Designing a nanobody against a bacterial HMA domain-containing protein

A surface that mixes exposed hydrocarbon with charged groups poses a chemical problem: a binder must cover the greasy parts without leaving polar atoms buried and unpaired. This site on a bacterial HMA domain-containing protein was such a surface, formed by a helix, a short loop and a strand.

Target sequence: MADYQFSLIIKTALMDHDHILDATDALGNAGCLDASIRGHADGMELLFERTASSLQVAISSAVSDVESAGYRVSRVQMEREAIPV

Starting nanobody sequence: QVQLQESGGGLVQPGGSLRLSCAASGFTVSDYKISWVRQAPEKGLEWVSTITAGDGTPYYKDSVKGRFTVSRDNAKNTLYLQMNSLKPEDAAQYYCARRIPLDDPNGPAYKWLRGQGTQVTVSS

All structures and binding effects described here were computed, and none was measured. Residues are numbered sequentially along each chain, not by an antibody scheme.

In the starting model, the nanobody's CDR3 loop lay against the target's helix and strand, CDR1 reached target D25 and N29, and the framework covered the area around target L33.

Step 1 made K33S+Y110F in the nanobody. K33 had formed a salt bridge with target D25. Y110 had hydrogen-bonded to target H17, rested on I20, L21 and T24, and paired its backbone with that of I37. Predicted binding was essentially unchanged. The salt bridge and the H17 bond disappeared, but F110 kept the packing and backbone pairing, suggesting that the ring mattered more than its hydroxyl. New contacts with target D34 and I20 may have offset the losses. Neither mutation was kept.

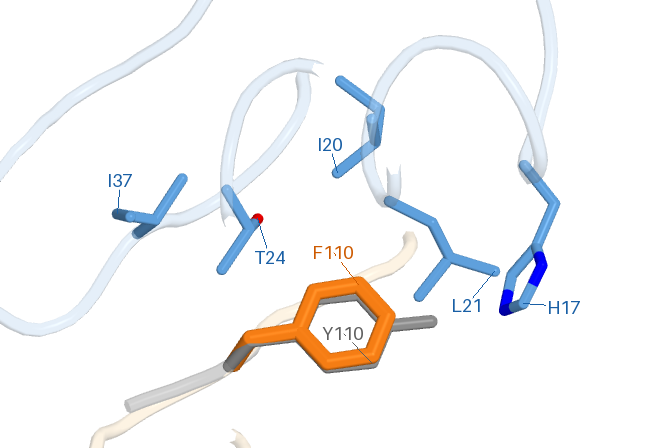
Y110F is shown with the old side chain in gray, the new one in orange, and target H17, I20, L21, T24 and I37 in blue. Dashes in these pictures mark polar contacts in a single prediction; the text follows the consensus of the predictions, so the two can differ.

Step 2, R99Y, replaced a CDR3 arginine that lay across target L21 and T24 and formed a salt bridge with D25. Predicted affinity decreased, and R99 stayed. The variant could not be placed reliably, so its contacts were unknown. Tyrosine offers a packing surface but no positive charge, which probably made it a poor partner for the aspartate.

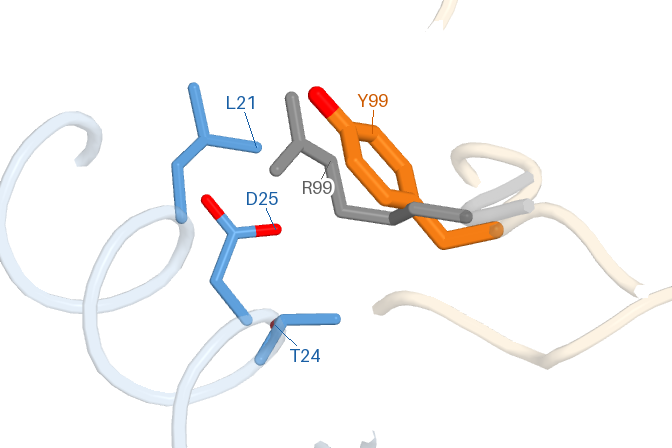
R99Y is shown beside target L21, T24 and D25.

Step 3 combined P105S+W112H in CDR3. P105 had made no lasting contact, while W112 had covered target T24, D25, G28 and L33. The pair was predicted to improve binding and became the best design so far. S105 also stayed clear of the target. H112 retained the packing on T24, G28 and L33 and added a hydrogen bond to the T24 backbone. A smaller, polar ring plausibly suited this exposed backbone, although the step could not separate the two mutations.

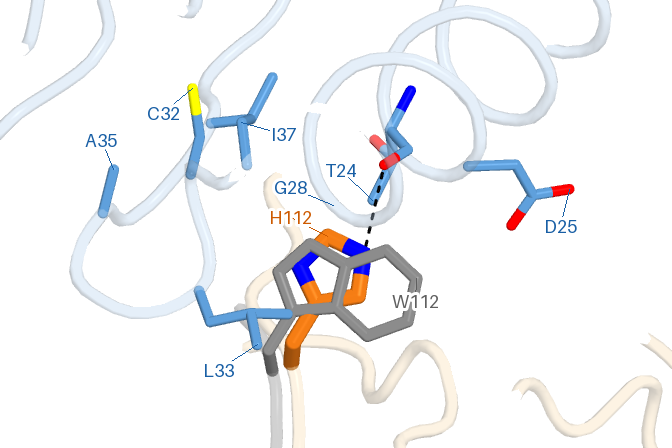
W112H is shown among target T24, D25, G28, C32, L33, A35 and I37.

Step 4, K111G, removed a CDR3 side chain that only grazed target A35 and S36. Predicted binding was stronger, and the mutation was carried forward. G111 itself just brushed target T24 and A35, but contacts shifted around it. Binder L102 met target S36, and binder N106 and G107 gained backbone hydrogen bonds to target R38, while binder P108 and A109 lost contacts with target G39 and R38, respectively. Glycine's small size and backbone freedom may have let the loop settle along the strand.

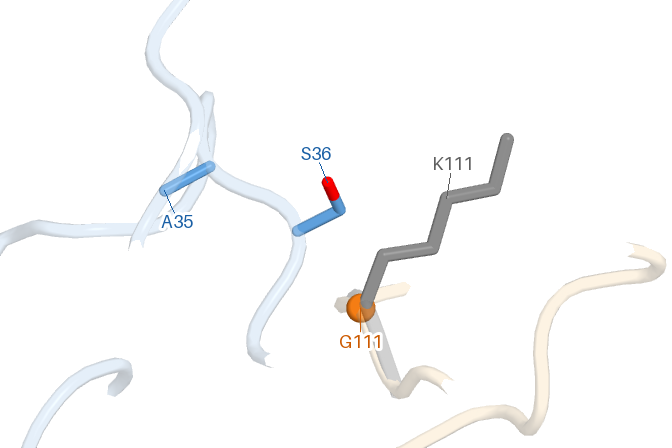
K111G is shown near target A35 and S36.

Step 5 tried R99V, again replacing the arginine that touched target L21, T24 and D25. The result was a far poorer predicted binder than the best design so far, with no dependable model of the complex. Valine is short and uncharged, so it could presumably reproduce neither the arginine's reach across the helix nor its salt bridge.

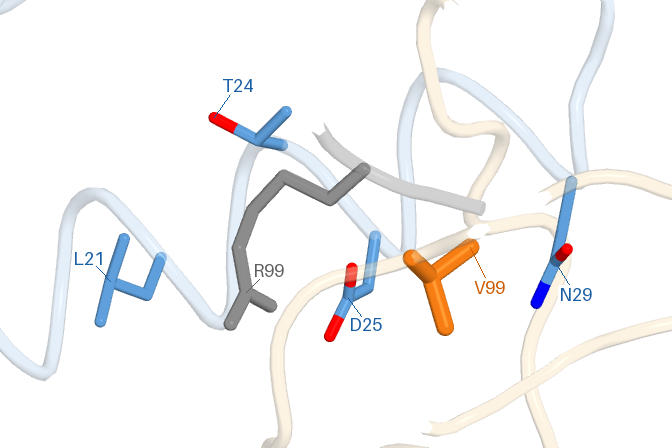
R99V is overlaid on the earlier design's pose, with target L21, T24, D25 and N29.

Step 6 introduced P101E at a CDR3 position with no persistent target contact. Predicted affinity increased, and E101 joined the best design so far. The glutamate made no persistent contact either, so the contacts did not explain the gain. An effect on loop shape or overall charge was possible.

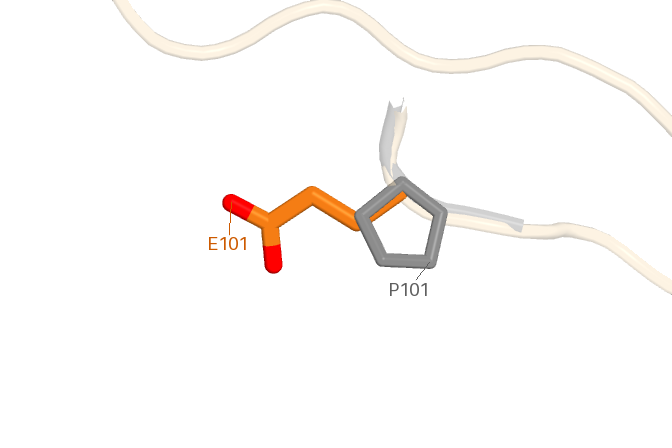
P101E is shown with no target residue close enough to draw.

Step 7, H112W, restored the original tryptophan. By then, H112 hydrogen-bonded to the backbones of target T24 and C32 and sat against T24, G28 and L33. Predicted binding was much weaker, so histidine stayed. Tryptophan touched more of the target, including L27, A35 and I37, but made neither hydrogen bond, and binder L102 lost target S36. This isolated reversal suggested that satisfying the backbone mattered more here than adding bulk.

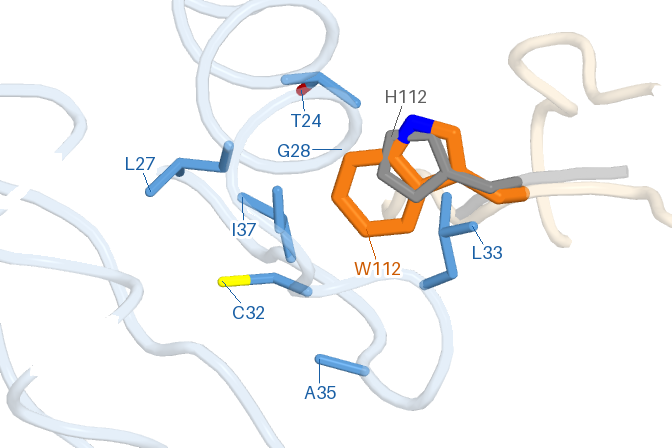
H112W is shown among target T24, L27, G28, C32, L33, A35 and I37.

Step 8 made R99S+L102N. R99 had engaged target L21, T24 and D25, and L102 had leaned on target S36. The pair was expected to hurt binding severely and was dropped. No trustworthy placement emerged. Both mutations traded hydrocarbon surface for small polar groups, but their shares of the loss could not be told apart.

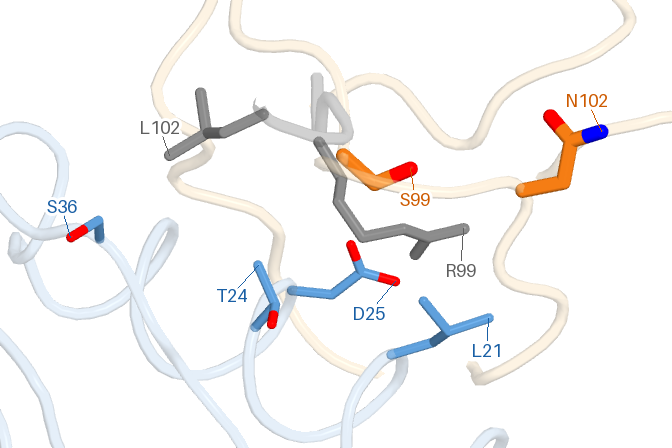
R99S+L102N is overlaid on the earlier design's pose, with target L21, T24, D25 and S36.

Step 9 made R99S alone, replacing the same arginine over target L21, T24 and D25 while leaving binder L102 intact. Predicted affinity decreased sharply, and the binding geometry was again uncertain. R99S was therefore enough for a large loss, leaving the effect of L102N unknown. Aromatic, branched and small polar replacements had all fared poorly, implying a need for arginine's combination of length and charge.

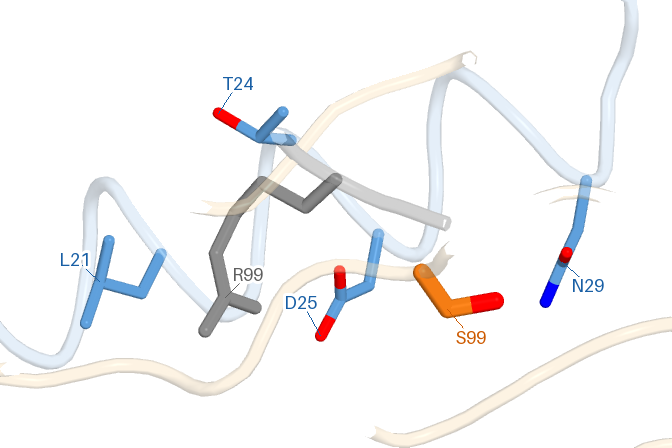
R99S is overlaid on the earlier design's pose, with target L21, T24, D25 and N29.

Step 10, N106Q, lengthened a CDR3 residue that had a backbone hydrogen bond to target R38. Predicted binding held about steady, and N106 was retained. Q106 only skimmed R38, so that bond probably contributed little.

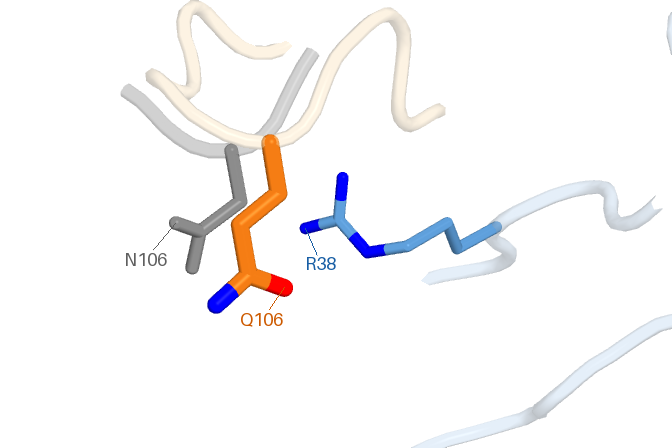
N106Q is shown beside target R38.

Step 11, D104S, replaced a CDR3 aspartate that formed a salt bridge with target R38. Predicted affinity hardly moved, and the mutation was not adopted. S104 had no stable target contact. The ion pair may have been worth little more than the interactions each charge could make with water.

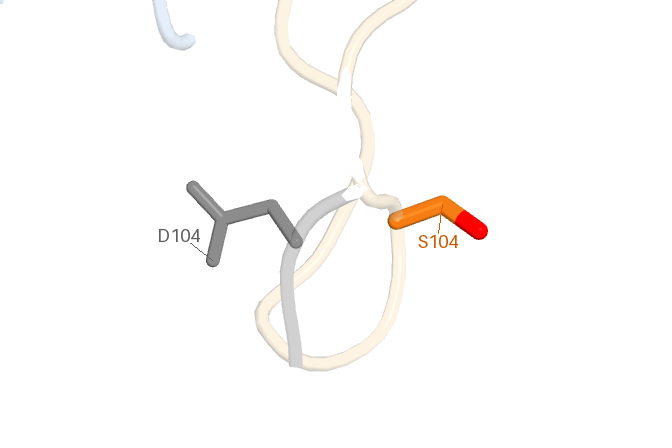
D104S is shown with the old binder overlaid on the new pose and no target residue close enough to draw.

Step 12, K33I, changed the CDR1 lysine paired with target D25. It was predicted to impair binding, and lysine stayed. I33 made only glancing contact with D25. Losing the salt bridge may not have been the whole cause, because serine had been tolerated in step 1, albeit with Y110F and in an earlier design. A branched hydrocarbon beside a carboxylate was plausibly less suitable than a small polar group.

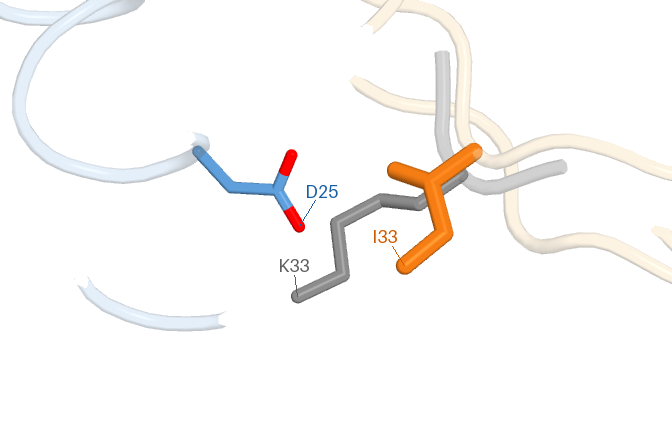
K33I is shown beside target D25.

Step 13, A97S, added a hydroxyl at the base of CDR3, where alanine lightly touched target L33. The variant was a comparable predicted binder, and A97 remained. Serine made the same faint contact, apparently finding no useful partner for its hydroxyl.

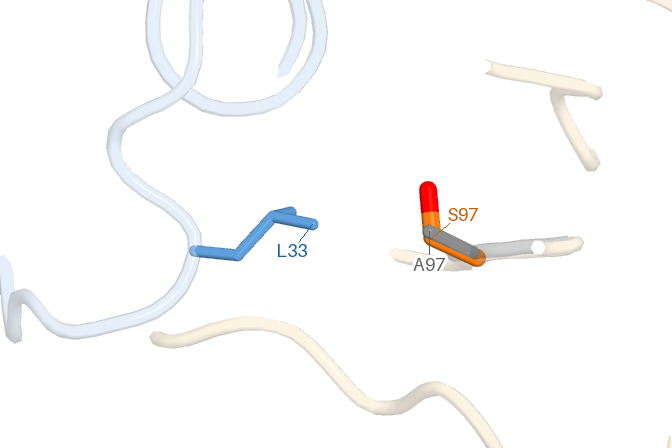
A97S is shown beside target L33.

Step 14, G111R, put a long, charged side chain where glycine had brushed target T24 and A35. Predicted binding was far weaker, so glycine stayed. R111 scarcely reached target A35 and S36, much like the original lysine, and binder L102 lost its contact with S36. Both long residues may have kept the loop from settling while contributing little themselves.

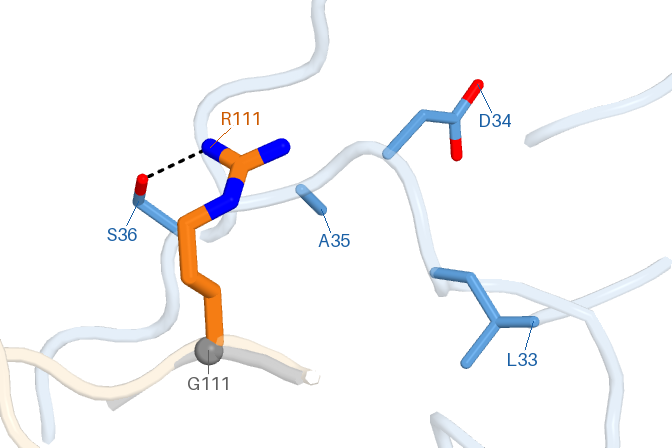
G111R is shown near target L33, D34, A35 and S36.

Step 15 combined N106S+H112W. N106 had bonded to target R38, while H112 had bonded to the target backbone at T24 and C32 and covered G28 and L33. Predicted affinity decreased greatly, and neither mutation was kept. S106 preserved the backbone bond to R38, whereas W112 lay on target T24, D25, G28 and L33 without histidine's hydrogen bonds. Given step 7, tryptophan was the likelier cause.

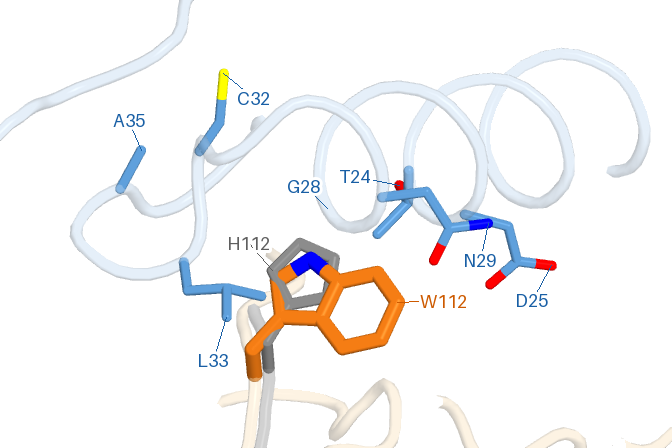
H112W is shown among target T24, D25, G28, N29, C32, L33 and A35.

Step 16 made L102A+Y110L. L102 had touched target S36, and Y110 had spanned target H17, I20, L21 and T24 while pairing with the I37 backbone. The pair was predicted to impair binding greatly and gave no reliable complex. Losing the flat ring, which phenylalanine had preserved, was a plausible cause, but shortening L102 could also have contributed.

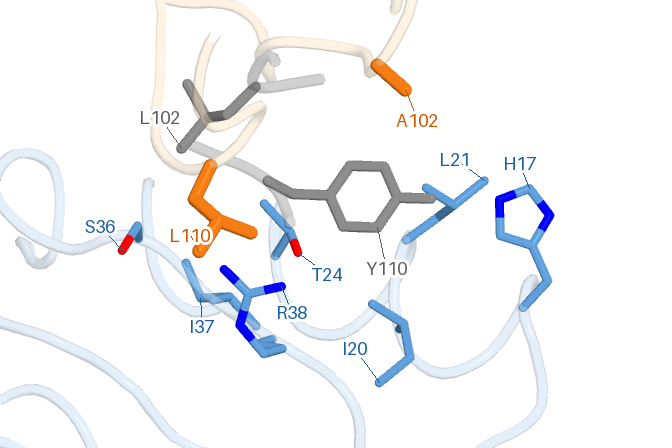
L102A+Y110L is overlaid on the earlier design's pose, with target H17, I20, L21, T24, S36, I37 and R38.

The best design overall carried P101E+P105S+K111G+W112H. It was a far better predicted binder than the starting nanobody, and its interface was modelled with confidence.

Final sequence: QVQLQESGGGLVQPGGSLRLSCAASGFTVSDYKISWVRQAPEKGLEWVSTITAGDGTPYYKDSVKGRFTVSRDNAKNTLYLQMNSLKPEDAAQYYCARRIELDDSNGPAYGHLRGQGTQVTVSS

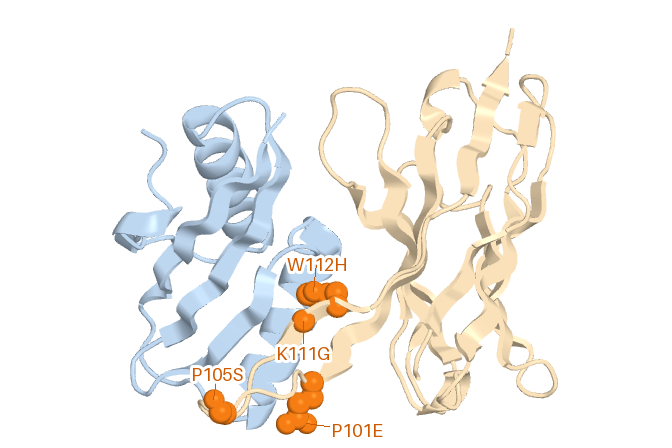
The final complex is shown with the target in pale blue, the binder in pale orange, and the side chains changed from the start as orange spheres.

The predictions favored a binder anchored by three CDR3 residues: arginine at 99 to cross target L21 and T24 and pair with D25, probably an aromatic ring at 110 over target I20, L21 and T24, and histidine at 112 to bond with the target backbone at T24 and C32. They also favored glycine at binder position 111, a polar residue such as lysine at 33 and, for unexplained reasons, glutamate over proline at 101. Binder positions 97, 104 and 106 tolerated the modest single changes tried. The choices to avoid were replacing R99, or placing tryptophan at 112, a long basic side chain at 111 or isoleucine at 33.